# Nanobody replacements against a Burkholderiaceae carrier domain-containing protein

The nanobody covers a largely helical surface on its target, a carrier domain-containing protein from Burkholderiaceae. Aliphatic side chains form a patch bordered by charged residues and exposed backbone, and a loop near the C-terminus adds phenylalanine and methionine.

Target sequence: MKADLRSIISETACLDVPVASLSDTDDLYAVGLSSLGTIRVMLAIEEALGIEIPAELITFDLFQSIESLARMLASLKQDRRTECAPFAAMQRRE

Starting nanobody: EVQLVESGGGLVQPGGSLRLSCAASGFTFNLYMMSWVRQAPGKGLEWVAVITALIDDTDYVDSVKGRFTISRDNAKKSLYLQMNSLRAEDTAVYYCARVRSLGNGFGNLEIVVRGQGTLVTVSS

In silico complex, binder last:
């Protein structure tokens, strides 16, 4: 989970430092996470999950660190049985 | 170049097991939803299983629930399908696919890339 979050942040957030130099609790805003960076990170997470992140989870504090993002993902994993449309239909995407 | 290469297909008796593998290259494998789809002789494509990135949430078509298990190994950039209690109706070409959701959840998926497929034949 956290290794995958580090990959997303490295590819999307455009931080001032390499993600490898960060601890899980380092403040991402302090190292260059911008408003655009948070949107790009959020969109990449939603692509990975195939869902829209609930709006009540999208707070300023969510993007503060790798740890805060991981905590949100852990909460979604606990609740996964409740909200998503079921895997059911073959789409006509050819 | 994005590539997905399936392996592990073959001839197996009803009740038998197979494990399919898919080697991915050319993209950041650990960041994308992946799926197995299959095509039986003379039929259209059928979704078999899906797995998300990040949290590894999964779902299956009802006909394979309890018998098939999708999994991924991000370090090896590989997708797997463990197939147990195989039946004649499972005979198909199985494709590894990178997919994306067109809505919220797994109800409407799009194939972005798929491999060449691996043939599974379940016959006495």
């Amino acid at each position: 989970m956290k290794a995958d979050l580090r990959s997303i942040i490295s590819e999307t957030a455009c931080l001032d430092v390499p993600v490898a130099s960060l601890s899980d609790t380092d403040d991402l805003y302090a190292v260059g996470l911008s408003s655009l960076g948070t949107i790009r990170v959020m969109l990449a997470i939603e692509e990975a999950l195939g869902i829209e992140i609930p709006a009540e989870l999208i707070t300023f504090d969510l993007f503060q660190s790798i740890e805060s993002l991981a905590r949100m993902l852990a909460s979604l994993k606990q609740d996964r049985r409740t909200e998503c449309a079921p895997f059911a239909a073959m789409q006509r995407r050819e | 170049e994005v590539q997905l290469v399936e392996s592990g297909g073959g001839l197996v008796q009803p009740g038998g097991s197979l494990r399919l593998s898919c080697a991915a290259s050319g993209f950041t494998f650990n960041l994308y939803m992946m799926s197995w789809v299959r095509q039986a002789p003379g039929k259209g494509l059928e979704w078999v299983a899906v797995i998300t990135a990040l949290i590894d949430d999964t779902d299956y078509v009802d006909s394979v629930k309890g018998r098939f298990t999708i999994s991924r190994d991000n370090a090896k950039k590989s997708l797997y399908l463990q197939m147990n209690s195989l039946r004649a109706e499972d005979t198909a070409v199985y494709y590894c696919a990178r997919v994306r959701s067109l809505g919220n959840g797994f109800g409407n998926l799009e194939i972005v890339v798929r491999g060449q497929g691996t043939l599974v034949t379940v016959s006495s």

All structures and binding outcomes here are computed predictions, not measurements. Numbering is sequential along each chain, without an antibody scheme. Every replacement is in the binder, and each variant is compared with the parent, the best design so far.

## D57Y+N104M+I111M

D57 in CDR2 forms a salt bridge with target R80. In CDR3, N104 contacts target I51 and E52, while I111 has no steady partner. In terms of predicted binding, this is a large step backward. The model cannot place the variant reliably, perhaps because polar contacts are sacrificed.

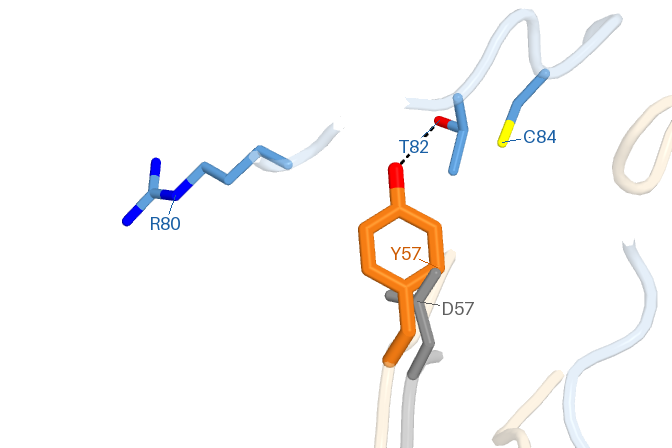
D57Y near target R80, with the old side chain gray, the new one orange and target residues blue. Here and below, any dashes link polar atoms that lie close in one sampled model; only those that persist from model to model count as bonds in the text.

## L31H+R100K+F106R

L31 in CDR1 rests against target S7 and I8. In CDR3, R100 grazes target E47 and F106 meets target F87. The predicted verdict is an improved binder, which becomes the parent.

H31 keeps leucine's contacts, hydrogen-bonds to target S7 and reaches target E11, so a polar ring plausibly suits this partly polar helix. R106 bonds to the backbone of target L49, and K100 stays peripheral. This variant alone cannot apportion the credit.

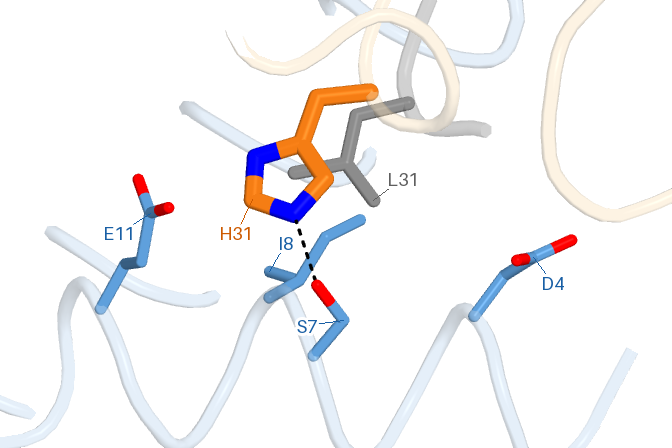
L31H beside target D4, S7, I8 and E11.

## L54Y

L54 in CDR2 nestles among target D4, L5, I8, I45, A48, L49 and L73. On this prediction, tyrosine would make binding much weaker. No dependable complex emerges, suggesting that this mostly hydrophobic pocket cannot accommodate a larger ring and its hydroxyl.

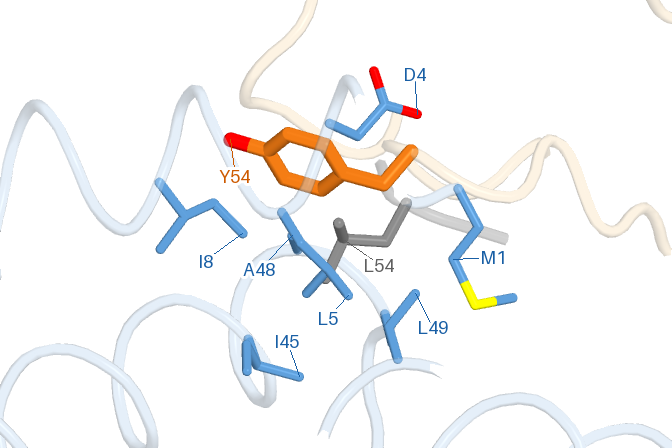
L54Y among target L5, I8, I45 and L49.

## L54I

The same pocket-filling leucine becomes its isomer. The predicted call is reduced binding. I54 keeps target I8, I45 and A48 and adds M1, but loses D4, L5, L49 and L73. Branching nearer the backbone apparently spoils the fit despite similar hydrophobicity.

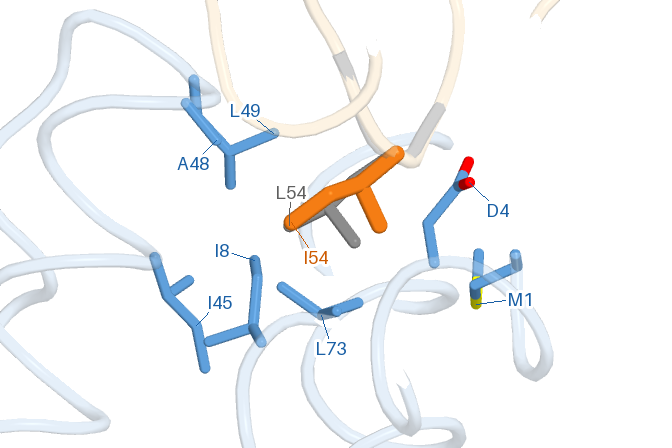
L54I among target M1, I8, I45 and A48.

## M33N+T52L+I55Q

M33 in CDR1 and T52 and I55 in CDR2 all touch target L49, with M33 also reaching target G50 and I55 target K77. In the model, this combination worsens binding sharply. Its placement is uncertain, but two new amides may be poor company for the target's leucine.

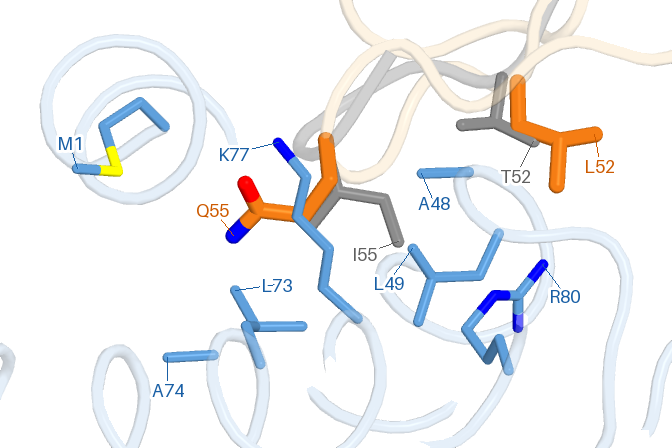
I55Q and T52L laid onto the parent's pose, near target L49, L73 and K77.

## Y32H+K100R+R106F

Y32 in CDR1 leans on target E47, K100 brushes it, and R106 bonds to target L49. The change seems to do little to predicted binding, so the parent stays. H32 largely lets go of target E47, while F106 and N104 recover their starting contacts. Reverting positions 100 and 106 without net cost hints that H31 drove the earlier gain.

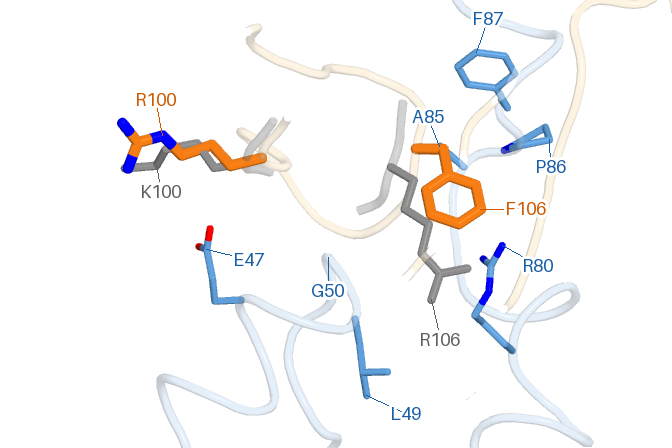
R106F and K100R with target E47, L49 and F87.

## N30V+D59A+S101G

N30 in CDR1 hydrogen-bonds to target D4, D59 in CDR2 touches target F87, and S101 in CDR3 bonds to the backbone of target G50. For predicted binding, this is a major setback. The binder shifts, and neither V30 nor G101 retains its predecessor's hydrogen bond, which may explain the loss. A59 still reaches target F87.

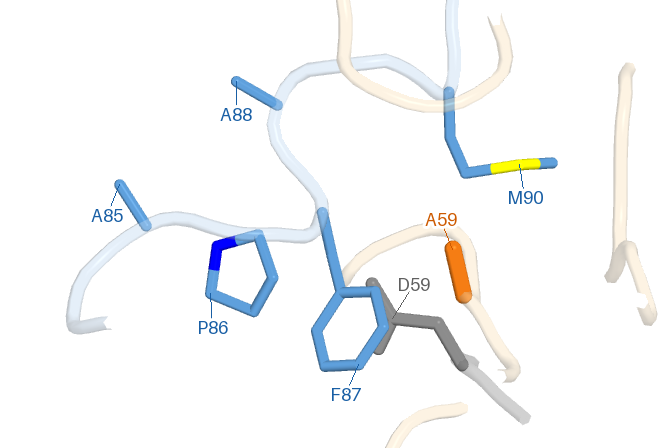
D59A beside target P86, F87 and A88.

## N30D+G107S+L109F

N30 bonds to target D4, while in CDR3 G107 skims target M90 and L109 meets target F87. The computed verdict is a badly impaired binder. D30 puts a negative charge beside target D4, making repulsion a likely contributor. F109 also trades target F87 for M90, and S107 only grazes target A89.

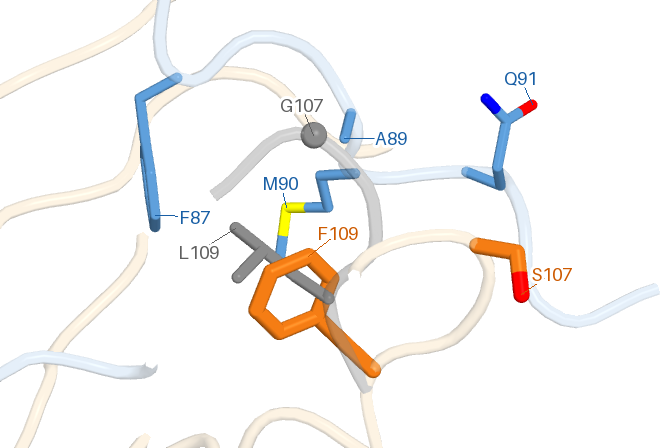
L109F and G107S near target F87, A89 and M90.

## T52Y+D59M+S101M

T52, D59 and S101 contact target L49, F87 and G50, respectively. As modelled, these replacements would make binding far weaker. There is no trustworthy pose to inspect, though three larger side chains could crowd the interface, and methionine lacks serine's bonding hydroxyl.

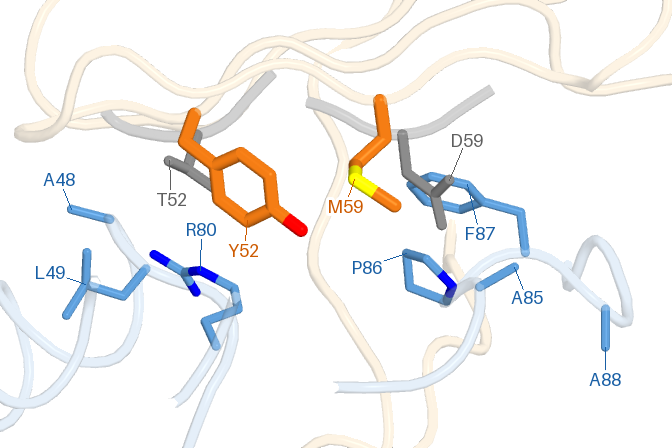
T52Y and D59M with target L49 and F87.

## N30D+K100R+S101G

N30 and S101 hydrogen-bond to target D4 and G50, and K100 lies at the fringe of target E47. The prediction calls for greatly reduced binding. The pose is unresolved, but N30D and S101G have each appeared in an unfavorable combination, consistent with repulsion and lost hydrogen bonds.

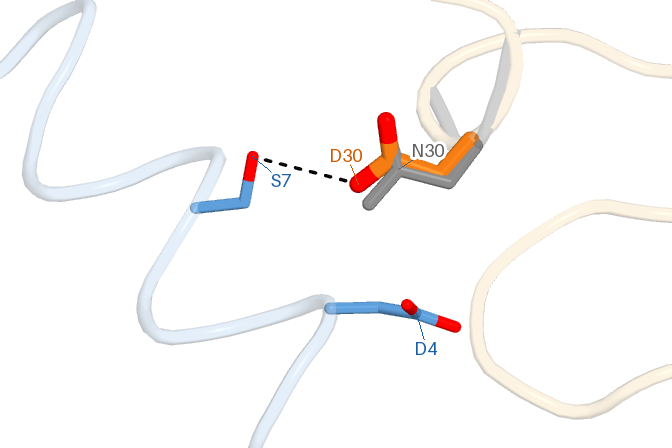
N30D beside target D4 and S7.

## N30Y

Here only N30, the partner of target D4, changes. Tyrosine markedly worsens predicted binding. Y30 still touches target D4 but hydrogen-bonds to target S7 instead, and binder T28 loses its packing against target E11. A compact amide seems better matched to this spot.

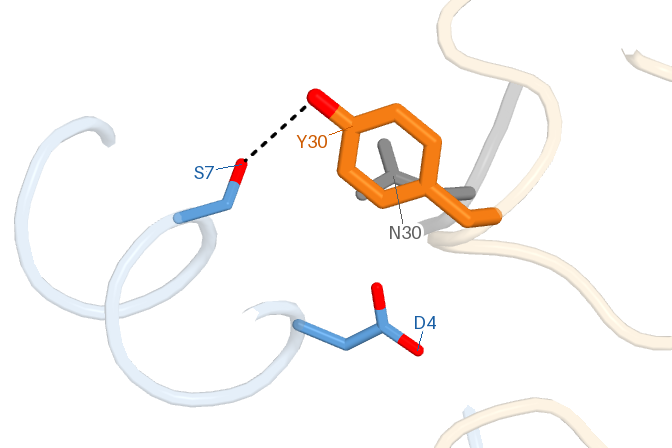
N30Y beside target D4 and S7.

## H31Q+M33I+R106F

H31 spans target S7, I8 and E11, M33 covers target L49 and G50, and R106 bonds to target L49. The change seems to hurt predicted binding. Q31 hydrogen-bonds to target S7 and E11, and F106 regains target F87, but I33 makes only glancing contact. Lost packing may outweigh the added hydrogen bonds.

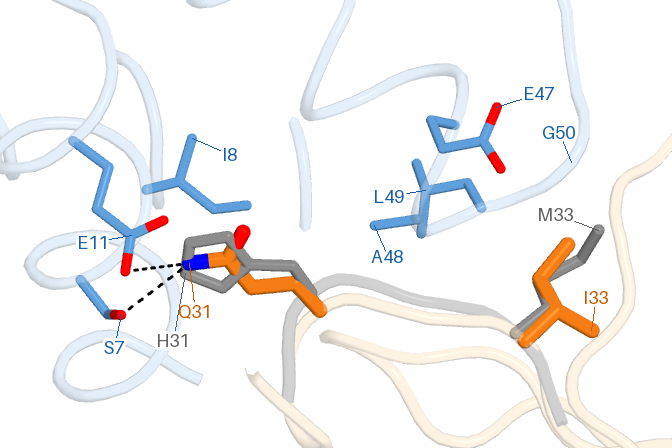
H31Q and M33I with target S7, E11, L49 and G50.

## N30Y+H31D+N108A

N30 and H31 bond to target D4 and S7, while N108 in CDR3 hardly reaches target M90. In binding terms, the prediction is a long step backward, with no reliable placement. N30Y is already unfavorable alone, and D31 probably adds repulsion near target D4 and E11.

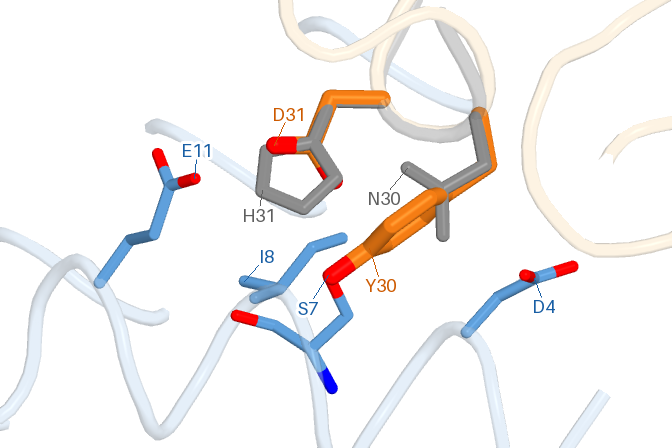
H31D and N30Y laid onto the parent's pose, near target D4, S7 and E11.

## T28Y

T28 in CDR1 touches and hydrogen-bonds to target E11. The model's verdict is an improved binder, and T28Y is carried forward. Y28 preserves both interactions, and binder I55 picks up target L73. The ring may cover more surface, although the local contacts do not explain the gain.

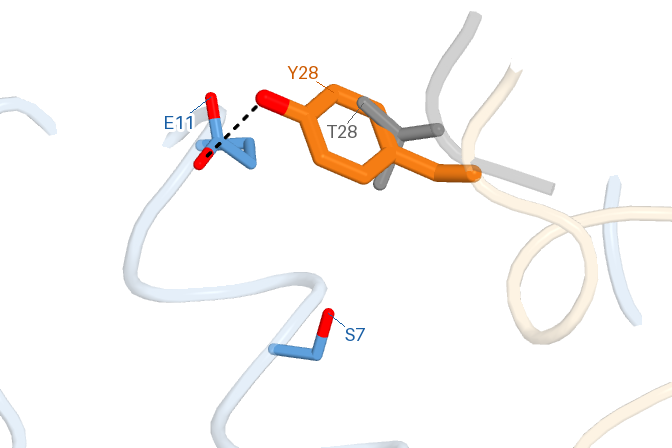
T28Y beside target S7 and E11.

## D57E+N104G+G107E

In this parent, D57 and N104 lack steady partners, and G107 brushes target A85 and P86. On this prediction, binding would be about the same, so the parent is retained. E57 forms a salt bridge with target R80, while G104 and E107 remain marginal. Surface ion pairs often barely repay the cost of shedding water, which may apply here.

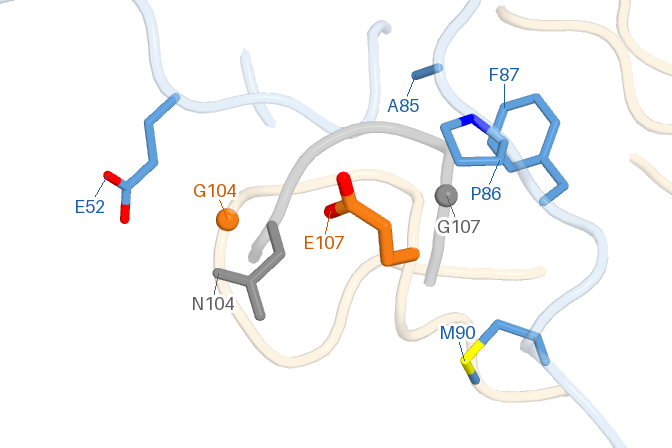
G107E and N104G near target E52, A85 and P86.

## Y32F+S101D+G105P

Y32 contacts target E47, S101 bonds to target G50, and G105 in CDR3 skims target G50 and I51. The computed call is severely reduced binding. No convincing pose is found. Proline may distort the loop, and charged aspartate cannot donate a side-chain hydrogen bond as serine can.

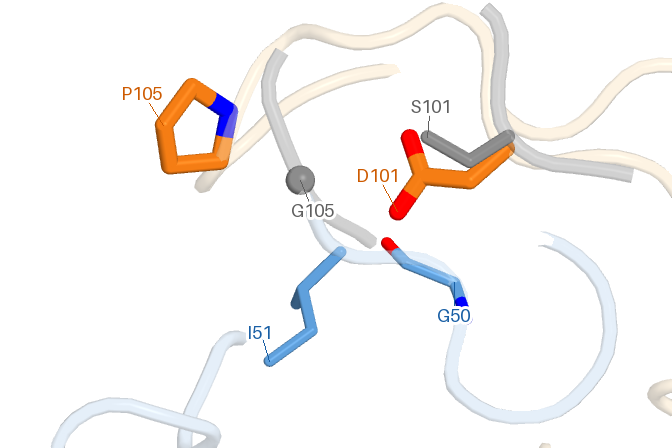
S101D and G105P laid onto the parent's pose, beside target G50 and I51.

## H31L

H31, which bonds to target S7 and touches I8 and E11, reverts to leucine. This substantially worsens modelled binding. L31 contacts target D4 and I8 without the hydrogen bond, Y28 moves from target E11 to D4 and S7, and Y32 loses target E47. Histidine thus appears to help position its CDR1 neighbors.

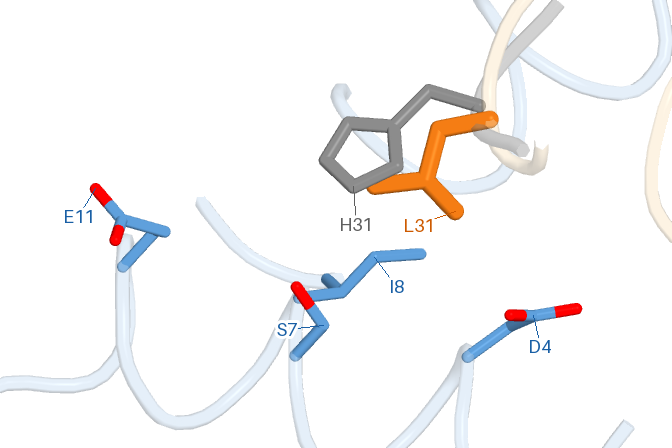
H31L among target D4, S7, I8 and E11.

## I55L+L102K+N104G

I55 lies against target L49, L73 and K77. In CDR3, L102 grazes target Q91 and N104 has no steady partner. The change seems to help predicted binding, and this variant becomes the parent.

L55 keeps those contacts and adds a hydrogen bond from its backbone to target K77. Since K102 and G104 scarcely engage the target, L55 is a plausible contributor, though no variant isolates it.

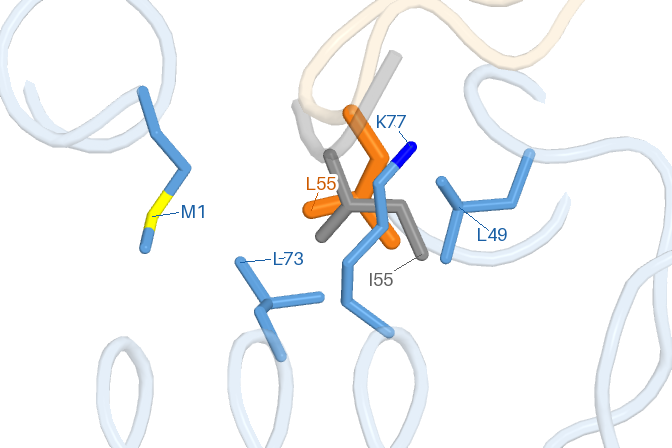
I55L beside target L49, L73 and K77.

## D59L

D59 touches target F87 and hydrogen-bonds to its backbone. For predicted binding, leucine is neither a gain nor a loss, and it is not kept. L59 retains the packing without the bond, while binder V61 gains contact with target F87 and binder L109 loses it. These exchanges may cancel out.

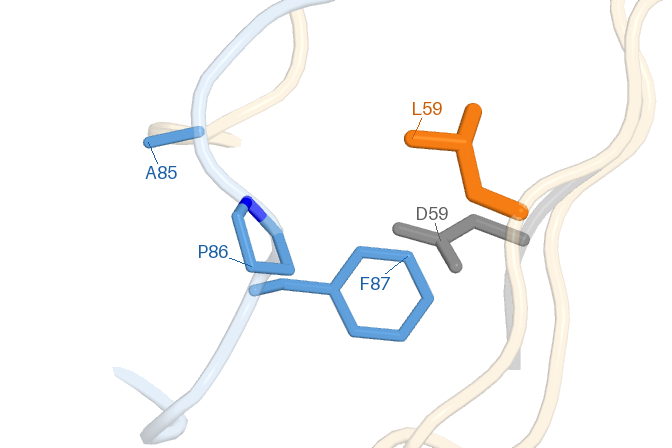
D59L beside target A85, P86 and F87.

## What this target wants from a binder

The best design carries T28Y+L31H+I55L+R100K+L102K+N104G+F106R. Its interface is confidently modelled, and it is predicted to bind far better than the start.

Final sequence: EVQLVESGGGLVQPGGSLRLSCAASGFYFNHYMMSWVRQAPGKGLEWVAVITALLDDTDYVDSVKGRFTISRDNAKKSLYLQMNSLRAEDTAVYYCARVKSKGGGRGNLEIVVRGQGTLVTVSS

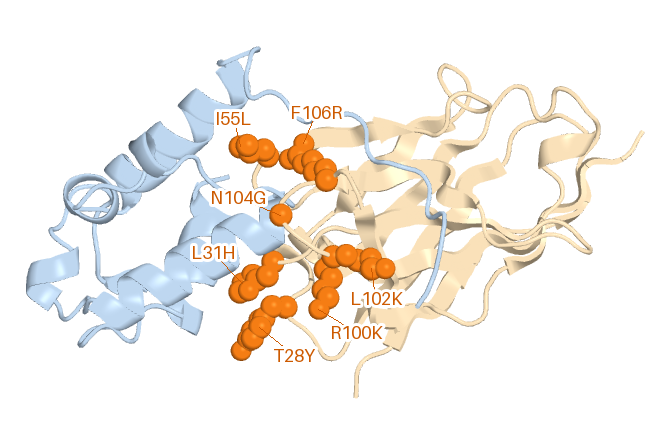
The final complex, with the target pale blue, the binder pale orange and the replaced side chains as orange spheres.

Along the target's first helix, the predictions favor side chains that both pack and hydrogen-bond: Y28 against target E11, N30 against target D4 and H31 against target S7. In the hydrophobic pocket they favor leucine at binder position 54. Single replacements support all four choices.

The evidence is less direct for binder M33, T52 and L55 around target L49 and G50, and for keeping S101. Near target F87 the predictions are more permissive, accepting aspartate or leucine at binder position 59 and, in combinations, arginine or phenylalanine at 106.

They argue against tyrosine or isoleucine at binder position 54, tyrosine at 30 and leucine at 31, and probably against acidic side chains facing target D4 and E11.